# Sequence Changes at the Interface of a Minibinder for an AraC Effector-Binding Domain

The target is an AraC effector-binding domain-containing protein from Bacteroidota; the sequence used here may be only one domain of it. AraC-family proteins are widely known as bacterial transcription regulators.

Target sequence: MKKLSSIESFNIIGISVRTINSGGQAGIDIKKLWDKWFSENCSSKISNKMNDDIINLYTDYDSDEYGYYTTIVGNKVTDLESIPEGFVGKYIPATNYEKFISKGKLPECVLNTWETIWKSKNNRIYIADFDVYRLEEMNPENAIVETFVSVI

The binder is a 73-residue minibinder, and its changes are tried one after another, each on the working design of the moment.

Starting binder sequence: SLNPVSAFLSALGGDYELRLKKEEKVSETMKRIRIIFIHEGKEFTIEVEAKINDKNDLISKVYQAAKKVLESQ

Backbone model:
């Protein structure tokens, strides 16, 4: 399901990796990032979370989905005043997004959504794109994940 | 509920089932949870201590324990 949304500015604190989609590199790097997130209990080190939802943010693009970009796994926070060692903080300005909904088994349902995004003609601006994993509503056999891509 | 834990454990590969066996409060902020973890038909018992009302802590603790038993295979 696609919907246009205007989202106010927000802050995220998390762990990051610089990656690229070509050659399967992003799949490797992002999988390792999520493994680190849980293996090191990274969320417990963030002191000012606004909620428990996990955000997978894509930002700092060199160009588009064919260039290098930064991936962050983290939590939405009230401010960037206290960033733990080895973590990053990112301010995302208010902008417009196209919203997509993934339903199904993780990680495939989210990957299918991104394939649709990459194959479509769109007005993406590559300021920030992100997946939202709402833990309160998570179902292992039928996960629901919202994806937002920044657009004009 | 163990649903969020089950969803993220799929990243470890294979089919999973989690059954809550016992949950007990061990302090004002901590609980002890015993879980039957079934992976590819094999049954394991996992026990973790996690913060009450903190879903991220619970997922992380169970993820780590599940990963450990699978690595010992």
């Amino acid at each position: 399901m696609k919907k246009l949304s205007s989202i106010e500015s927000f802050n995220i604190i998390g762990i990051s990796v610089r990656t690229i989609n070509s050659g399967g590199q992003a799949g490797i790097d992002i999988k390792k990032l999520w493994d680190k997130w849980f293996s090191e209990n990274c969320s417990s080190k963030i002191s000012n979370k606004m909620n428990d939802d996990i955000i997978n943010l894509y930002t700092d693009y060199d160009s588009d989905e064919y260039g290098y970009y930064t991936t962050i796994v983290g939590n939405k926070v009230t401010d960037l005043e206290s960033i733990p060692e080895g973590f990053v903080g990112k301010y995302i300005p208010a902008t417009n997004y196209e919203k997509f909904i993934s339903k199904g088994k993780l990680p495939e349902c989210v990957l299918n959504t991104w394939e649709t995004i990459w194959k479509s003609k769109n007005n993406r601006i590559y300021i920030a794109d992100f997946d939202v994993y709402r833990l309160e509503e998570m179902n292992p056999e039928n996960a629901i994940v919202e994806t937002f891509v920044s657009v004009i | 509920s163990l649903n969020p834990v089950s969803a993220f454990l799929s990243a470890l590969g294979g089919d999973y089932e989690l059954r809550l066996k016992k949950e007990e409060k061990v302090s004002e902020t901590m609980k002890r949870i015993r879980i039957i973890f079934i992976h590819e038909g094999k049954e394991f018992t996992i026990e973790v201590e996690a913060k009450i009302n903190d879903k991220n802590d619970l997922i992380s603790k169970v993820y780590q324990a599940a990963k450990k038993v699978l690595e010992s295979q």

The site on the target centres on a helix whose exposed residues include K31, W34, D35, F38, S39 and S43. Around it lie N41 and D52 in loops, I54 and Y133 in strands, the K105-L106-P107 stretch, L135, and the M138-N139-P140 loop. It therefore offers a greasy, partly aromatic surface with polar and charged groups at its edges.

Two binder helices cover this site. In helix 1, F8 reaches W34, F38, I54, Y133 and L135 of the target. In helix 2, Y63, Q64 and K67 engage the target's D35, F38 and S39. All structures, and all effects on binding described below, come from a prediction model; none has been measured in a laboratory.

## 1. Trial 1: K55I

The first change is K55I, at the start of binder helix 2. It is predicted to strengthen binding, and I55 enters the working design. K55 touches the target's L135 and E136 and forms a salt bridge with E136. I55 gives up that charge pairing, keeps L135 and gains contact with D52. A plausible reason is that an uncharged, greasy side chain suits L135 well enough to offset the lost salt bridge.

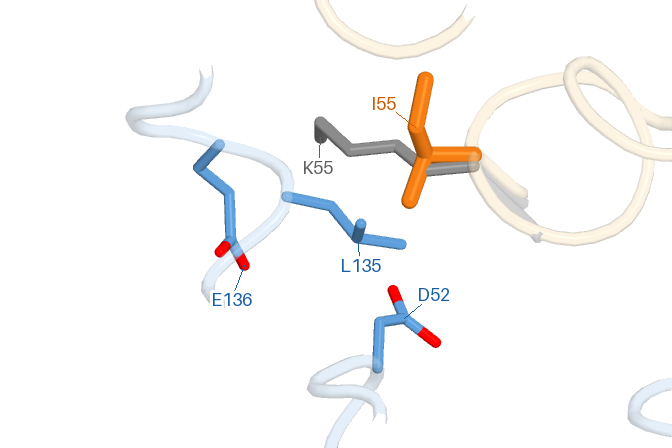
K55I near target residues D52, L135 and E136, with the old side chain in gray, the new one in orange and the target's residues in blue. Each close-up shows one of several predicted models, with close polar atoms joined by dashes; only those that persist from model to model count as bonds in the text.

## 2. Trial 2: S10W

Trial 2 makes the change S10W in binder helix 1. The modified binder is expected to be a stronger binder than the working design, and it takes that design's place. S10 makes only marginal contact with the target's K105 and L106. W10 lies against K31, W34, L106 and P107, while neighbouring A11 also gains contact with W34. The likely benefit is size: a large aromatic side chain covers a surface that serine leaves mostly open.

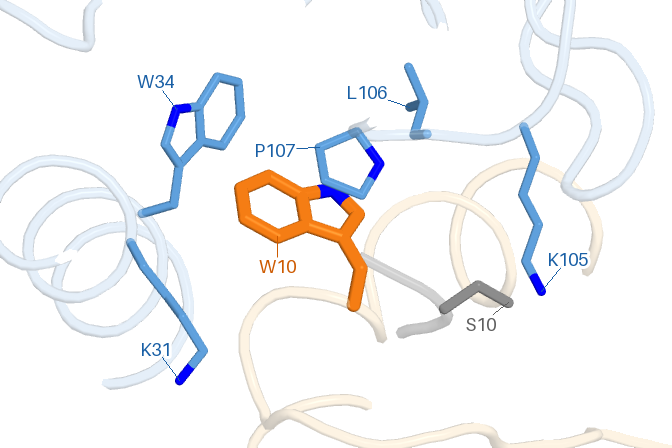
S10W beside target residues K31, W34, K105, L106 and P107.

## 3. Trial 3: P4D

The change P4D falls near the beginning of binder helix 1. Predicted binding is about the same, so P4 stays. P4 touches only the target's M138. D4 adds contacts with L135 and E136 and hydrogen bonds to the backbone of E136 and M138, yet it also brings a negative charge close to that of E136. The new hydrogen bonds and the like-charge repulsion may roughly cancel.

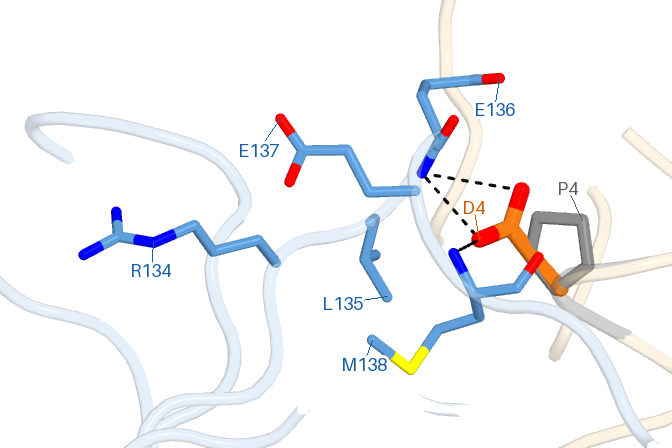
P4D with target residues R134, L135, E136, E137 and M138.

## 4. Trial 4: F8D + I55V

Two changes are made together: F8D in binder helix 1 and I55V in binder helix 2. The pair is predicted to weaken binding by a large margin, and the working design is kept. F8 touches the target's W34, F38, Y133, L135 and M138; D8 retains only F38. V55 keeps the contacts of I55 with D52 and L135. The contacts therefore point towards F8D, probably because a charged side chain is poorly suited to a greasy pocket, although this trial alone cannot separate the two changes.

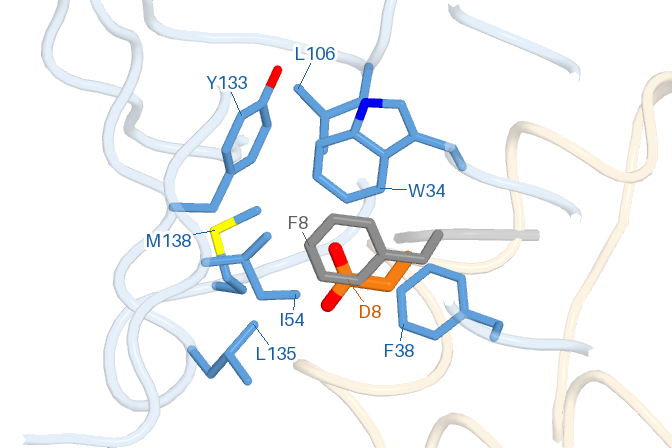
F8D among target residues W34, F38, I54, L106, Y133, L135 and M138.

## 5. Trial 5: N3E + A11V

N3E and A11V, both in binder helix 1, are introduced together. With them the binder is expected to be a stronger binder, and both changes pass into the working design. E3 touches the target's N139 as well as P140, while V11 adds D35 to the W34 contact already made by A11. W10 loses its contacts with K31 and W34 but remains against L106 and P107. The larger valine may fill space beside W34, though the gain cannot yet be divided between the two changes.

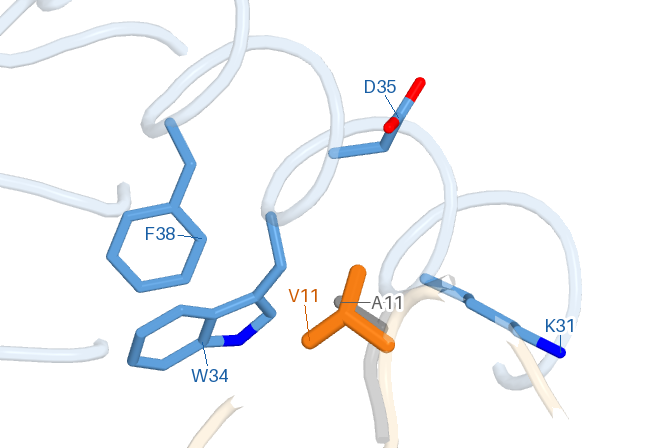
A11V near target residues K31, W34, D35 and F38.

## 6. Trial 6: A7G

In trial 6 the change is A7G, in binder helix 1. It is predicted to weaken binding, so A7 is retained. A7 sits against the target's M138 and P140, whereas G7 has only slight contact with L106 and P140. F8 gains contact with I54, which evidently does not compensate. The simplest inference is that losing even a small methyl group leaves this part of the interface underfilled.

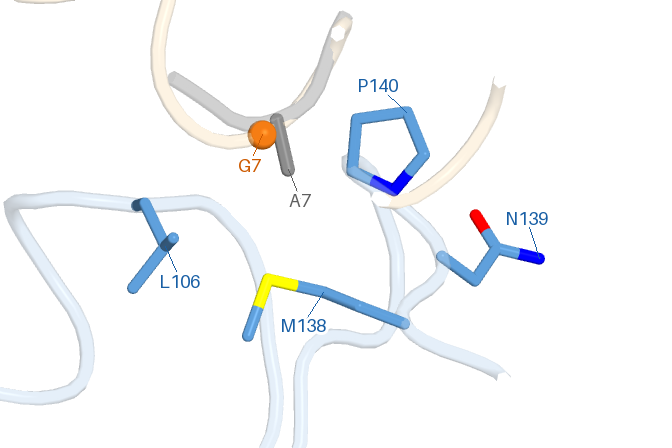
A7G facing target residues L106, M138, N139 and P140.

## 7. Trial 7: W10L + N56H

This trial combines W10L in binder helix 1 with N56H in binder helix 2. Together they are predicted to weaken binding, and neither is carried forward. L10 still touches the target's L106 and P107, but with a smaller side chain. H56 gains contacts with K49 and D52 and hydrogen bonds to S43 and D52, while keeping N56's hydrogen bond to the backbone of D52. Elsewhere, D15 loses its salt bridge with K105. The reduced bulk at position 10 may matter, but the trial does not isolate it.

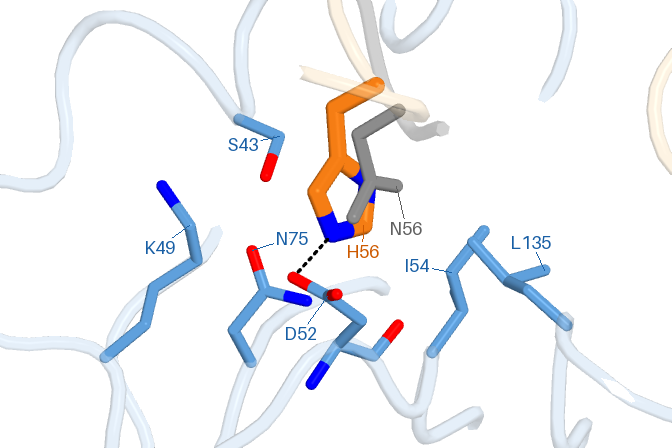
N56H around target residues S43, K49, D52, I54, N75 and L135.

## 8. Trial 8: Y63E

Y63E changes an aromatic residue of binder helix 2 to an acidic one. The result is expected to be a far weaker binder, and Y63 remains. Y63 forms a hydrogen bond with the target's D35 and lies against F38. E63 keeps F38 and gains a hydrogen bond to the backbone of S39, but its negative charge now sits near D35. Repulsion between these like charges is a likely cause; nearby, Q64 and K67 each lose a hydrogen bond as well.

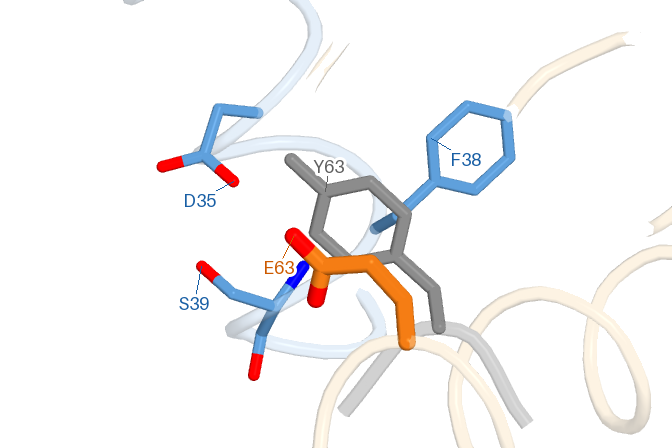
Y63E beside target residues D35, F38 and S39.

## 9. Trial 9: I55V

Here I55V is tried alone in binder helix 2. No clear difference in binding is predicted, and the working design keeps I55. Both side chains touch the target's D52 and L135, so the slightly smaller valine appears to do much the same job. This also supports assigning most of the large predicted loss in trial 4 to F8D.

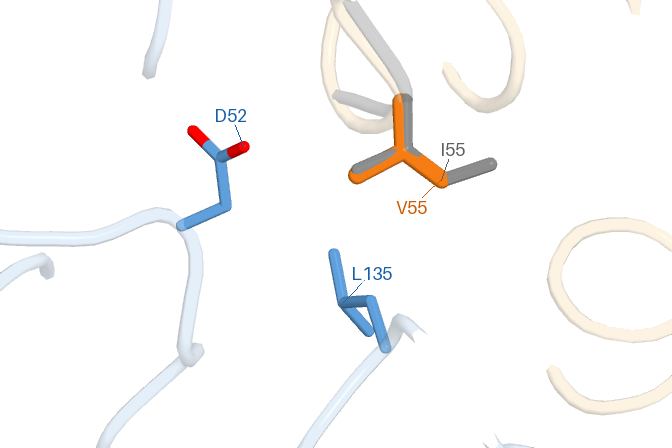
I55V at target residues D52 and L135.

## 10. Trial 10: F8Y

The change F8Y adds a hydroxyl group to the central aromatic residue of binder helix 1. It is predicted to weaken binding, and F8 stays in place. Y8 touches the same target residues as F8: W34, F38, Y133, L135 and M138. Since these contacts are unchanged, the cost may come from placing a polar group in greasy surroundings. N56 also exchanges its hydrogen bond to the backbone of D52 for one to S43.

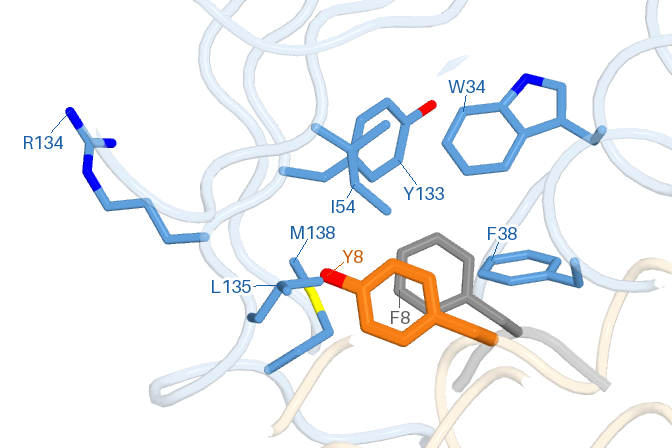
F8Y among target residues W34, F38, I54, Y133, R134, L135 and M138.

## 11. Trial 11: D15A + D57Y

D15A, in the loop after binder helix 1, is paired with D57Y in binder helix 2. The double change is expected to be a weaker binder, so both aspartates remain. D15 forms a salt bridge with the target's K105, which A15 cannot make. D57 has a hydrogen bond to N41, while Y57 only grazes N41 and S44. Loss of these polar interactions is a reasonable explanation, but the share of each change is unknown.

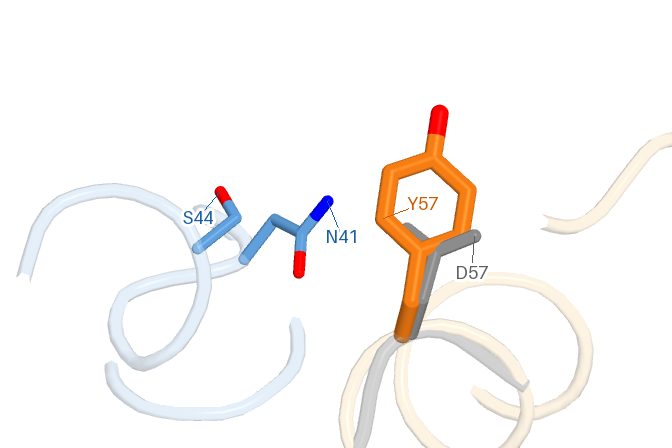
D57Y near target residues N41 and S44.

## 12. Trial 12: W10V

Trial 12 returns to position 10 of binder helix 1 with W10V. Binding is predicted to weaken, and W10 is kept. W10 lies against the target's L106 and P107; V10 has only slight contact with L106. The D15 salt bridge with K105 also disappears. Valine is greasy but probably too small to cover this surface, a reading that agrees with the outcome of the pair containing W10L.

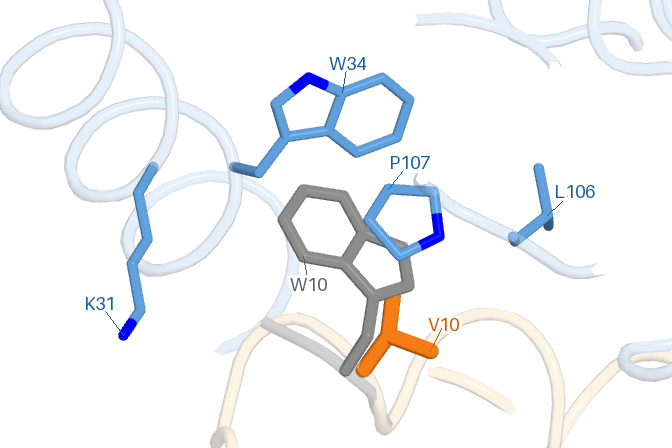
W10V with target residues K31, W34, L106 and P107.

## 13. Trial 13: G13L

G13L places a bulky side chain in the binder loop that follows helix 1. It is predicted to weaken binding greatly, and G13 is retained. G13 lies only at the fringe of the target's K31, and L13 makes no lasting contact at all. Meanwhile W10 exchanges L106 for K105, and both A7 and F8 lose M138. The leucine may disturb its neighbours, but the contacts do not fully explain so large a loss.

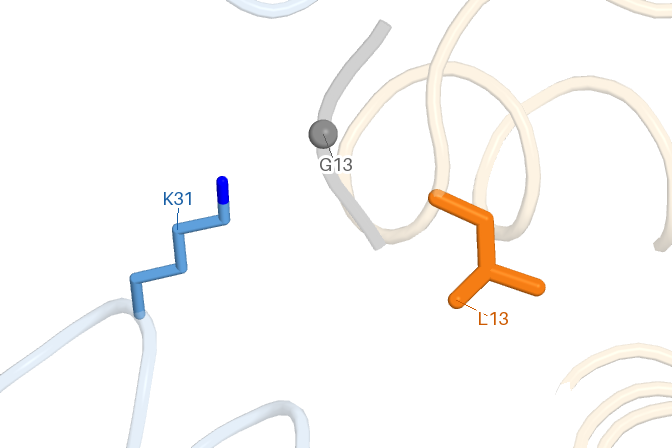
G13L near target residue K31.

## 14. Trial 14: V11A

With V11A, position 11 in binder helix 1 returns to alanine while E3 is left in place. This version is expected to be a weaker binder, so V11 stays. A11 retains contact with the target's D35 but loses W34, probably because its side chain is smaller. W10 regains K31 and W34, yet D15 loses its salt bridge with K105. The result suggests that A11V contributes to the gain in trial 5, while the effect of N3E remains unisolated.

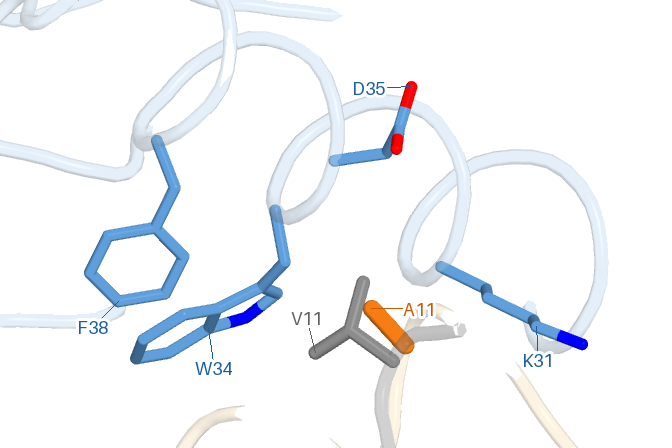
V11A beside target residues K31, W34, D35 and F38.

## 15. Trial 15: S6L

The change S6L enlarges a side chain in binder helix 1. Predicted binding stays about level, and S6 is kept. Both S6 and L6 touch only the target's P140. The extra greasy bulk brings no additional target residue into contact, which may be why it earns no clear advantage.

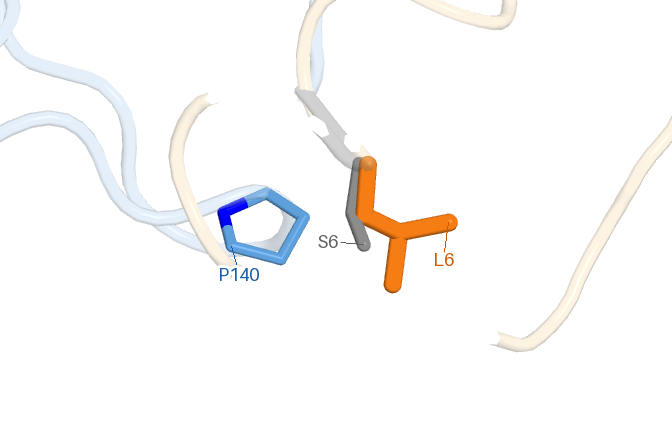
S6L at target residue P140.

## 16. Trial 16: A7V + S60N

A7V in binder helix 1 is combined with S60N in binder helix 2. The pair is predicted to weaken binding, and the working design is unchanged. V7 adds the target's L106 and N139 to the M138 and P140 contacts of A7. N60, however, loses S60's contact with F38 and its hydrogen bond to N41, although Q64 gains one there. The lost polar contact may contribute, but neither change can be blamed separately.

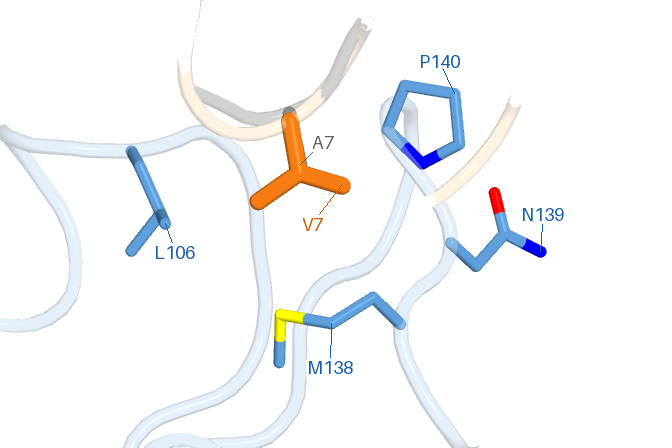
A7V facing target residues L106, M138, N139 and P140.

## 17. Trial 17: V11L + I55K

V11L and I55K alter one position in each binder helix. Together they leave predicted binding about the same, and V11 and I55 remain. L11 touches the target's W34 and F38 rather than W34 and D35. K55 restores the salt bridge with E136 and keeps L135, losing the side-chain contact with D52. Both positions retain a greasy contact, which may explain the tolerance, though opposing effects could also be hidden in the pair.

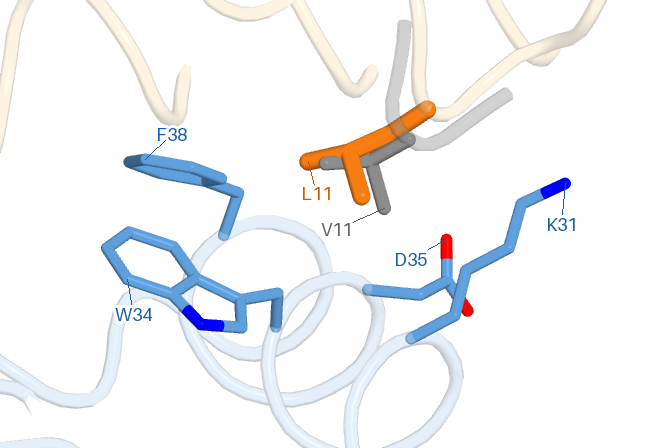
V11L near target residues K31, W34, D35 and F38.

## 18. The resulting design and what the target favors

The best design is the one established in trial 5, carrying K55I, S10W, N3E and A11V. It is predicted to be a far stronger binder than the starting design, with a confidently modelled interface.

Final binder sequence: SLEPVSAFLWVLGGDYELRLKKEEKVSETMKRIRIIFIHEGKEFTIEVEAKINDINDLISKVYQAAKKVLESQ

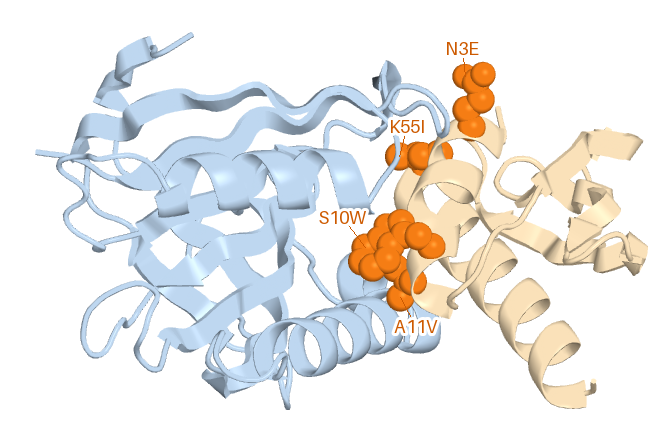
The whole final complex, with the target in pale blue, the binder in pale orange and the side chains that differ from the start as orange spheres.

The predictions favor a greasy aromatic residue at binder position 8, set among the target's W34, F38, Y133, L135 and M138. Phenylalanine is preferred to tyrosine there, and a negative charge is best avoided. Position 10 favors tryptophan against L106 and P107, with smaller side chains expected to cover less. Position 11 favors valine over alanine beside W34; leucine may also be tolerated, but it is tested only alongside another change.

At position 7, alanine is favored over glycine, while valine remains unresolved because it is paired with S60N. Position 55 accepts isoleucine or valine near L135. Lysine there is predicted to be weaker in the starting design but shows no clear penalty when joined with V11L, so its effect depends on context or is masked.

Along binder helix 2, Y63 suits D35 and F38, whereas an acidic residue beside D35 is to be avoided. Keeping D15 near K105 and D57 near N41 is prudent, though their separate contributions are unknown. Finally, the predictions favor leaving G13 as glycine, even though its direct contact with the target is slight.